# A minibinder against a DUF4157 protein from Serinibacter arcticus

The target was a DUF4157 domain-containing protein from Serinibacter arcticus, and the sequence used may represent a single domain of it.

Target sequence: MVPTDDPTLNCGFGAPGAETFVYVGCYQARYKDIVFVWWNDGSTEAQRKFLVAHEFSHWRQWNDHFAVMNAASRQGFFTDSQAWRDAVESDASCRVLSWGGYSADVVSSSSTPCTTDGWYEGWLVDAGVALGVQL

Starting minibinder: MAFVIEFDKDDVDTYMRKHNLTIAEFIDLVTKYKDGRKRNTDDDDLEIYADEDGELIVKRLRR

Computed backbone of the complex, before any changes:
């Protein structure tokens, strides 16, 4: 059981400057089965649904593609490679779109859009290898 | 409204299979359940799992 006001679990939400967001969330692999979400009354139902799905997709990345995620983590790619971080975020949102039932406009206007043309399941593994992640 | 969601893969898979849900339909249920609650306590943490009958349980994670 994890309290929501813990800054390591809420991804720093509540810090100065956060008042401009109407929804925010995160996933951290070290808490493996837990996602954090927050929204206010300014967010739409479609935005809330996407937020939950996007963080759920990060949970799936670490469960379905553990080899590339773990290798990238151990090799410093999350810290040292913006290209890798961008790929992880795009993969998560593209995977959500692949499920159907999500607003493409909500996804494309978010801070984490699907920017991968021709996305397929397993694309993140191939992207990691292309960026130099050693499996 | 702020909360932590804990997923158990086996419980999620069991619930979706029993109710013939797609992932998008499952997420919609989770989202609407949270969205329909008004916070009136300090209990923001929720656990979502399937019970013995495969019914969705949303339980406060009160520690």

No assay stands behind this account: every structure and binding outcome was computed.

The site had two main parts. The target's strand from I34 to W39, with the preceding D33, formed backbone hydrogen bonds to the binder's first strand and the loop after it. Beside it lay a helical surface bearing the target's nonpolar V52, A53, F56 and W59 and basic R48, K49 and R60, which met that loop and the binder's first two helices.

Each candidate carried one substitution in the incumbent, the best design up to that point.

## 1. F7K

With F7K in place, the binder was predicted to underperform the incumbent by a wide margin. Binder F7, in the loop after the first strand, had rested against target V35, F56 and W59 while its backbone bonded to target D33. The variant could not be placed confidently, probably because a charged, flexible lysine was a poor replacement for a ring in such nonpolar surroundings.

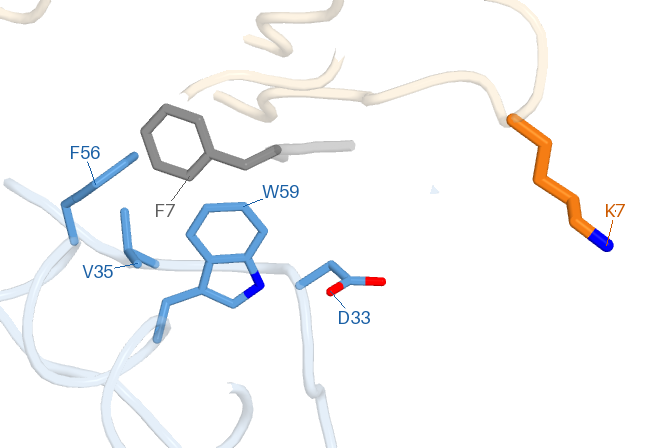
F7K laid onto the earlier design's pose, with the old side chain gray, the new one orange, and target D33, V35, F56 and W59 blue. Throughout, dashed lines are the polar contacts of just the one model drawn; only those that persist from model to model count as bonds in the text.

## 2. K32V

As a variant of the incumbent, K32V was a weaker binder in the prediction. Binder K32, on the second helix, had formed a salt bridge with target E45, and no reliable pose emerged without it. Either the lost charge or valine's lower preference for helices could have been responsible.

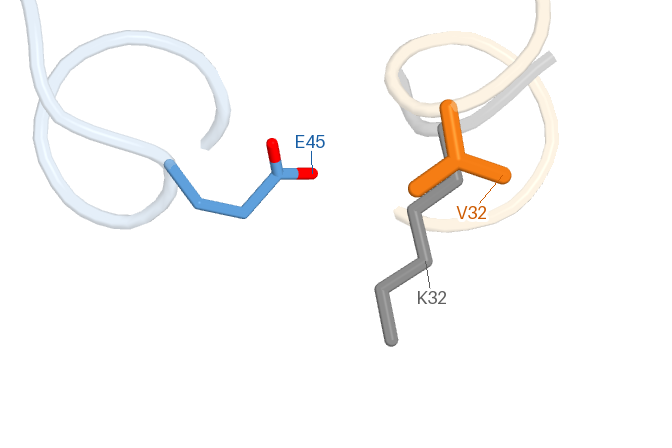
K32V beside target E45.

## 3. D28N

Within the binder, the D28N change decreased predicted affinity. Binder D28, on the second helix, had lain against target K49 and near the like charge of target E45. A neutral amide might have relieved that repulsion, but would also have given up attraction to the lysine. The variant's placement was too uncertain to settle the question.

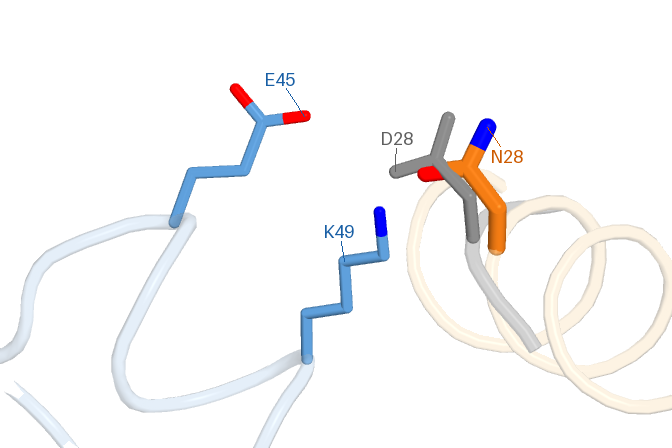
D28N with target E45 and K49.

## 4. E6P

On this prediction, E6P would make binding weaker. Binder E6 had touched target I34 from the first strand, between residues whose backbones bonded to the target. Proline lacks an amide hydrogen and restricts the backbone, so it plausibly distorted the pairing. No dependable bound arrangement was found.

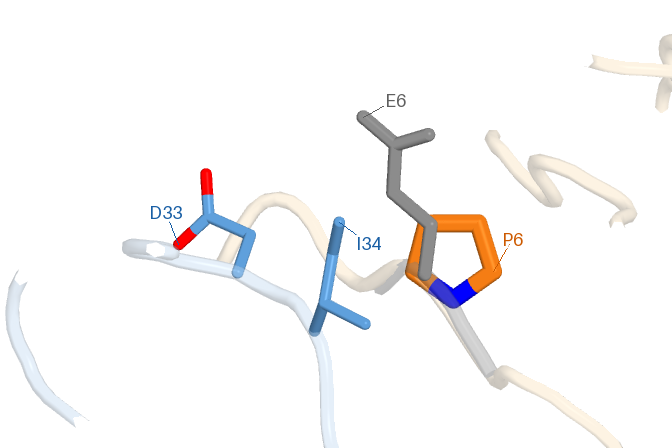
E6P with target D33 and I34.

## 5. A2L

With A2L, the computed affinity of the binder for the target rose. On the first strand, binder A2 had touched target F36 and W38. Leucine kept the W38 contact, while binder V4 shifted from target I34 to F36. The larger nonpolar side chain may have covered this aromatic surface more fully. A2L was carried forward.

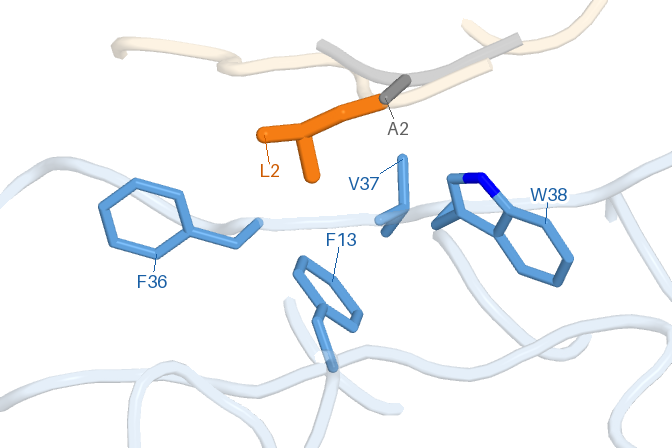
A2L among target F13, F36, V37 and W38.

## 6. K9E

The binder with K9E was expected to bind more avidly than the incumbent. Binder K9, on the first helix, had leaned on target W59 and R60, bringing positive charges together. Glutamate preserved the packing and formed a salt bridge with R60. Turning repulsion into attraction apparently outweighed its new proximity to the acidic target D64. K9E joined A2L in the incumbent.

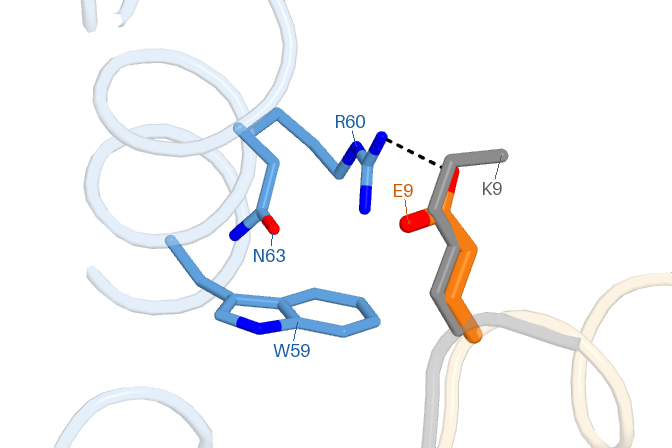
K9E with target W59, R60 and N63.

## 7. M1G

With M1G in place, the binder matched the incumbent in predicted binding. The binder's first residue held target W39 through a backbone hydrogen bond, which glycine also made, suggesting that the side chain mattered little. Binder T31 gained contact with target V52 without evident benefit, and methionine stayed.

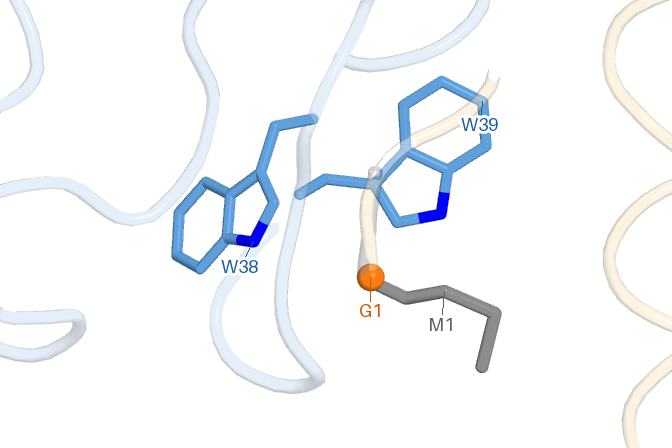
M1G beside target W38 and W39.

## 8. I27M

The I27M variant was modelled as a far weaker binder than the incumbent. From the second helix, isoleucine and methionine both met target V52, A53 and F56, although binder D28 now approached the like charge of target E45. These contacts did not readily explain so large a loss. Possibly the branched isoleucine fitted the patch more snugly than the longer, more flexible methionine.

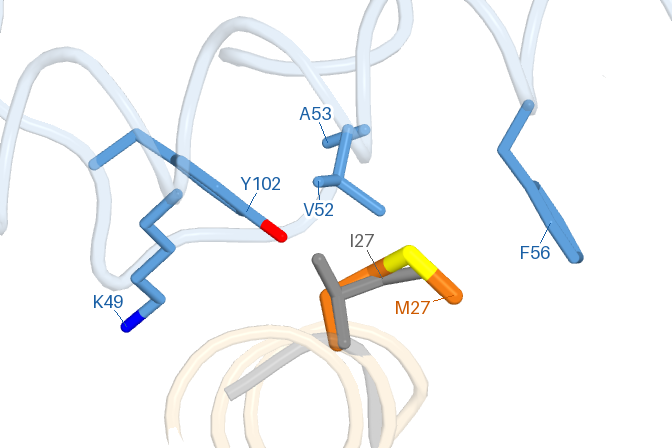
I27M among target K49, V52, A53, F56 and Y102.

## 9. A24L

The A24L change sharply decreased the binder's computed affinity. Binder A24, on the second helix, had sat against target Y102. Leucine also reached target W99, G100 and G101, while binder F26 met target F56 and binder D28 formed a salt bridge with target K49. The added contacts did not account for the loss, but the extra bulk may have pushed the helix out of a better position.

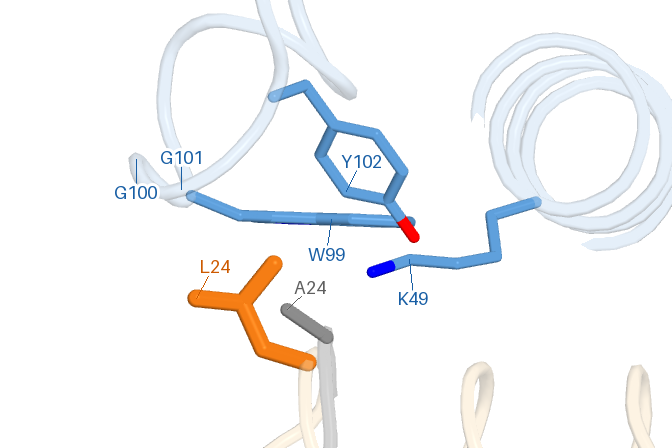
A24L with target K49, W99, G100, G101 and Y102.

## 10. T31V

By this prediction, T31V would make binding no different. Valine, similar in shape to threonine, kept the second helix's contacts with target R48 and K49 and added V52. Elsewhere, binder I27 reached target K49, binder D28 neared target E45, and binder L2 lost a contact with target F13. The threonine hydroxyl seemed dispensable, but the substitution was not kept.

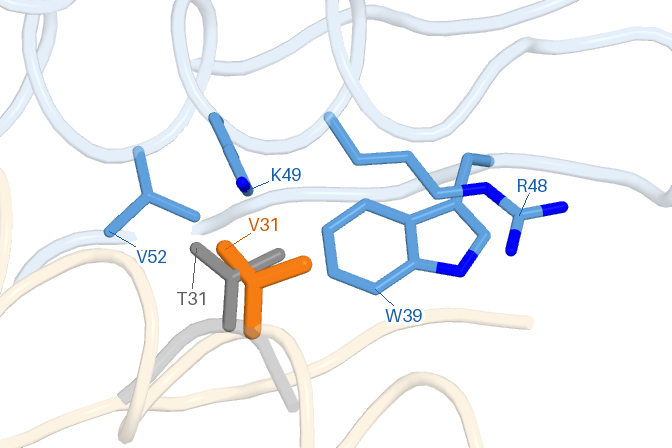
T31V with target W39, R48, K49 and V52.

## 11. A24R

With A24R, predicted affinity fell steeply. Where the binder's alanine had fitted against target Y102, arginine left the complex without a trustworthy pose. Repulsion from target K49 may have contributed, but the similar loss with uncharged leucine pointed to size as the shared problem.

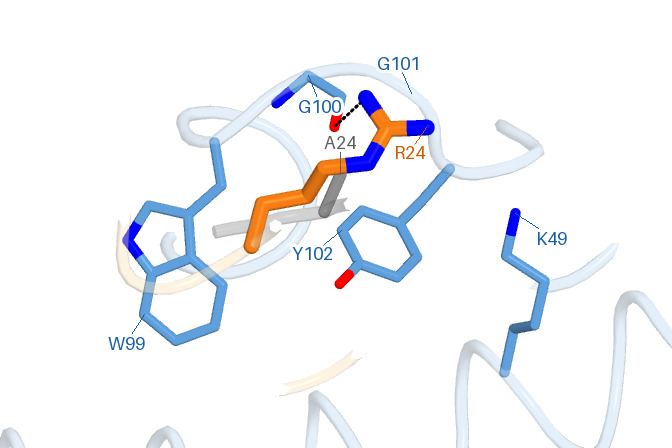
A24R with target K49, W99, G100, G101 and Y102.

## 12. F7Y

The binder with F7Y was expected to bind far less avidly than the incumbent. Tyrosine added only a hydroxyl to the loop residue that had nestled against target V35, F56 and W59, yet no convincing placement resulted. Together with F7K, this suggested a close-fitting nonpolar site with little tolerance for polar groups.

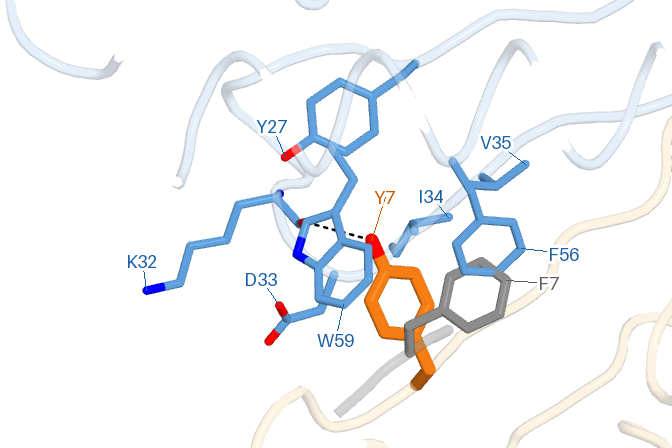
F7Y among target Y27, K32, D33, I34, V35, F56 and W59.

## 13. F3W

With F3W in place, the modelled binder performed about as well as the incumbent. Binder F3, on the first strand, had lain against target V37 and W39. Tryptophan retained the packing and backbone bond with V37 but lost W39. What remained was apparently sufficient, though phenylalanine kept its place.

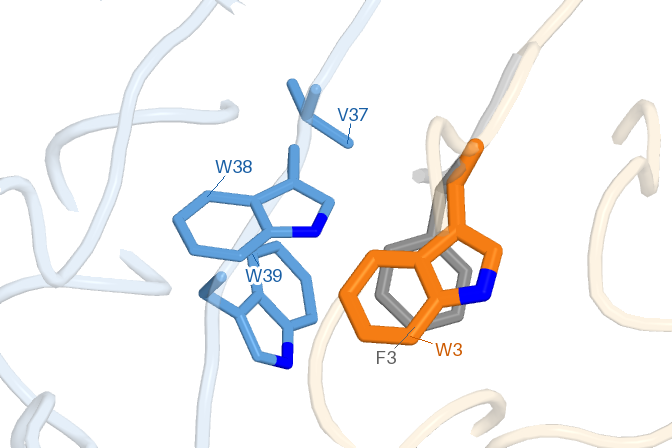
F3W beside target V37, W38 and W39.

## 14. K34A

As a variant of the incumbent, K34A was a stronger predicted binder. Binder K34, on the second helix, had touched target W39 in the starting design but had no persistent partner in the incumbent. Alanine settled against W39, and binder V4 gained contact with target V2. A small, helix-favoring residue may have suited the tryptophan's surface better than a mobile, charged one. K34A was carried forward with A2L and K9E.

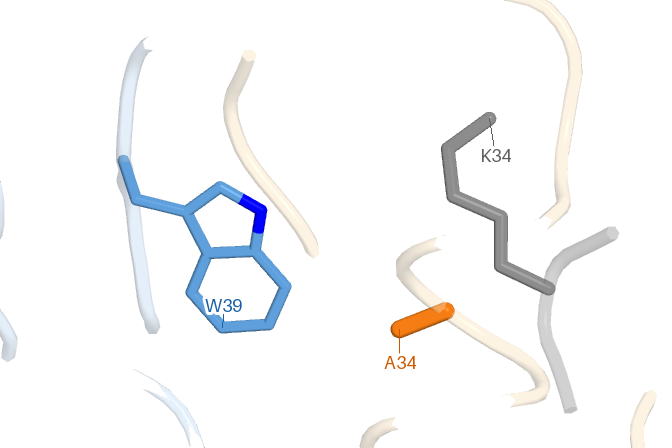
K34A beside target W39.

## 15. M1G

Within the updated binder, M1G left computed affinity essentially unaltered. Glycine again preserved the first strand's backbone hydrogen bond to target W39, supporting the inference that this position worked through its main chain. The incumbent stood.

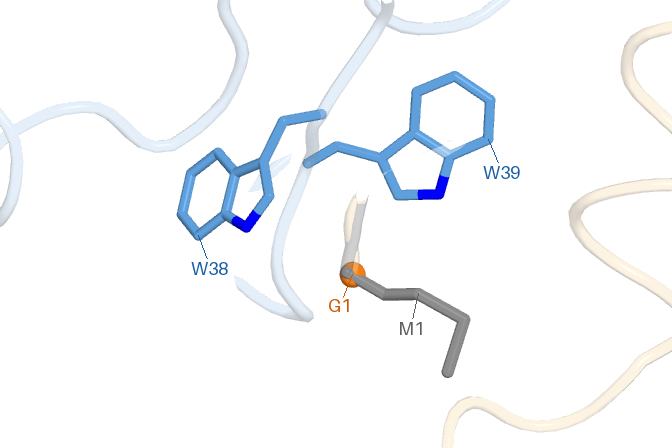
M1G with target W38 and W39.

## 16. D35F

According to the prediction, D35F would weaken binding. Binder D35, on the second helix, had both touched target R48 and formed a salt bridge with it. Phenylalanine stayed in contact but could not pair with the charge, which was the likely cost. Binder V4 also parted from target V2.

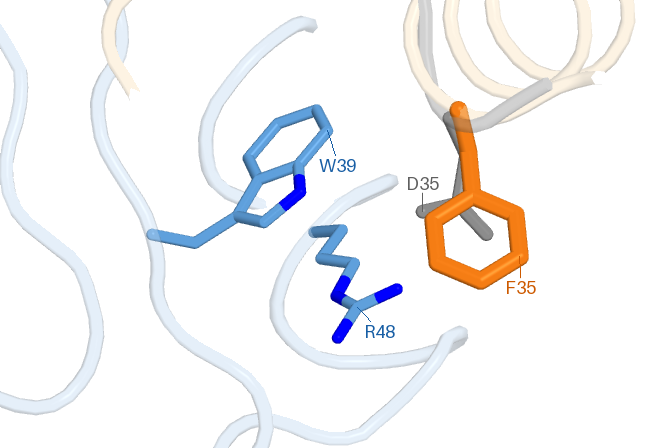
D35F with target W39 and R48.

## 17. F3Y

With F3Y, modelled affinity stayed about where it was. Tyrosine reproduced the phenylalanine's backbone bond to target V37 and its packing against V37 and W39. Unlike binder position 7, this strand position seemed to have room for a hydroxyl. The substitution was not adopted.

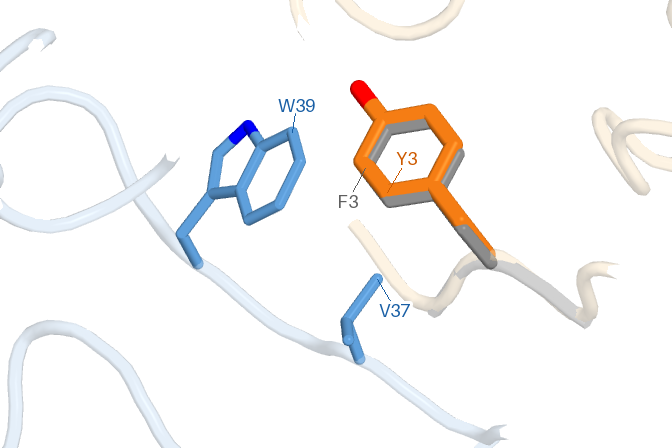
F3Y beside target V37 and W39.

## 18. R63L

The binder with R63L was expected to bind about as avidly as the incumbent, which was retained. The binder's terminal arginine had touched target P3, whereas leucine found no lasting partner. Binder F26 gained target F56, and binder V4 lost target V2. The terminal contact appeared to contribute little.

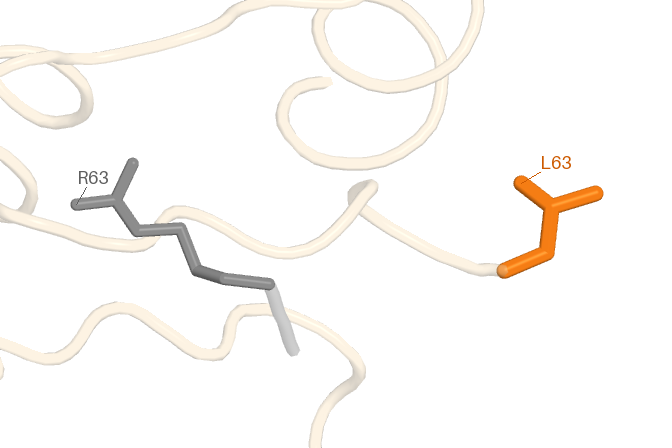
R63L, with the old binder laid onto the new pose and no target residue near enough to draw.

## 19. A24S

With A24S in place, the binder was predicted to match the incumbent. Serine kept the second helix against target Y102 and added hydrogen bonds to target K49 and the backbone of G100. Binder L2 and V4 lost their respective contacts with target F13 and V2. Tolerance of serine fitted a size limit here, while its hydrogen bonds may only have repaid the cost of shedding water. Alanine remained.

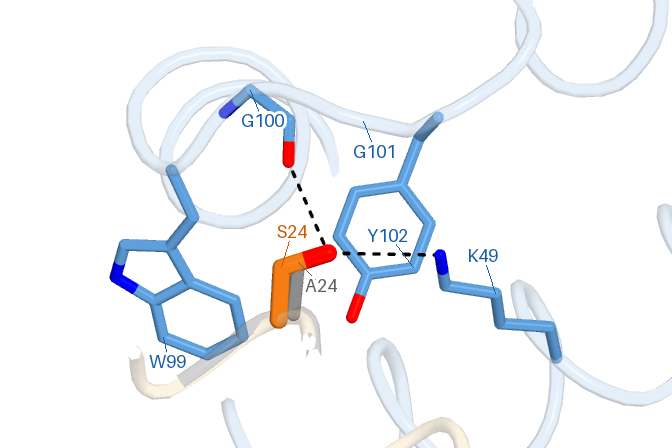
A24S with target K49, W99, G100, G101 and Y102.

## The final design and what the target favored

The best design was A2L/K9E/K34A, predicted to bind far better than the starting minibinder, with a confidently modelled interface.

Final sequence: MLFVIEFDEDDVDTYMRKHNLTIAEFIDLVTKYADGRKRNTDDDDLEIYADEDGELIVKRLRR

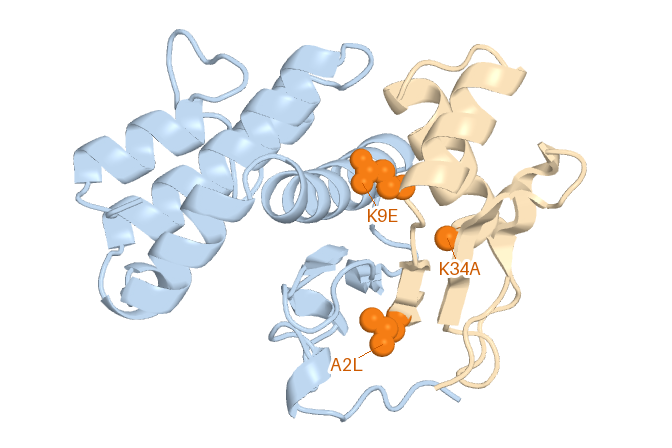
The final complex, with the target pale blue, the binder pale orange, and the A2L/K9E/K34A side chains as orange spheres.

The predictions favored a binder whose positions 1, 3, 5 and 7 paired through the backbone with target W39, V37, V35 and D33. Along that strand, position 1 needed no side chain, position 2 did better with leucine than alanine, and position 3 accepted each aromatic residue tried.

The most demanding positions were binder F7, against target V35, F56 and W59; binder I27, against target V52, A53 and F56; and binder position 24, where a small alanine or serine suited target Y102. Around these, the predictions favored acidic residues at binder positions 9, 28 and 35, facing target R60, K49 and R48, and alanine over lysine at position 34, beside target W39. Binder K32 was preferred to valine, although its initial salt bridge was absent from the final interface.

The predicted changes to avoid were proline at binder position 6, loss of those acidic charges and, above all, a polar group at 7, bulk at 24 or methionine at 27.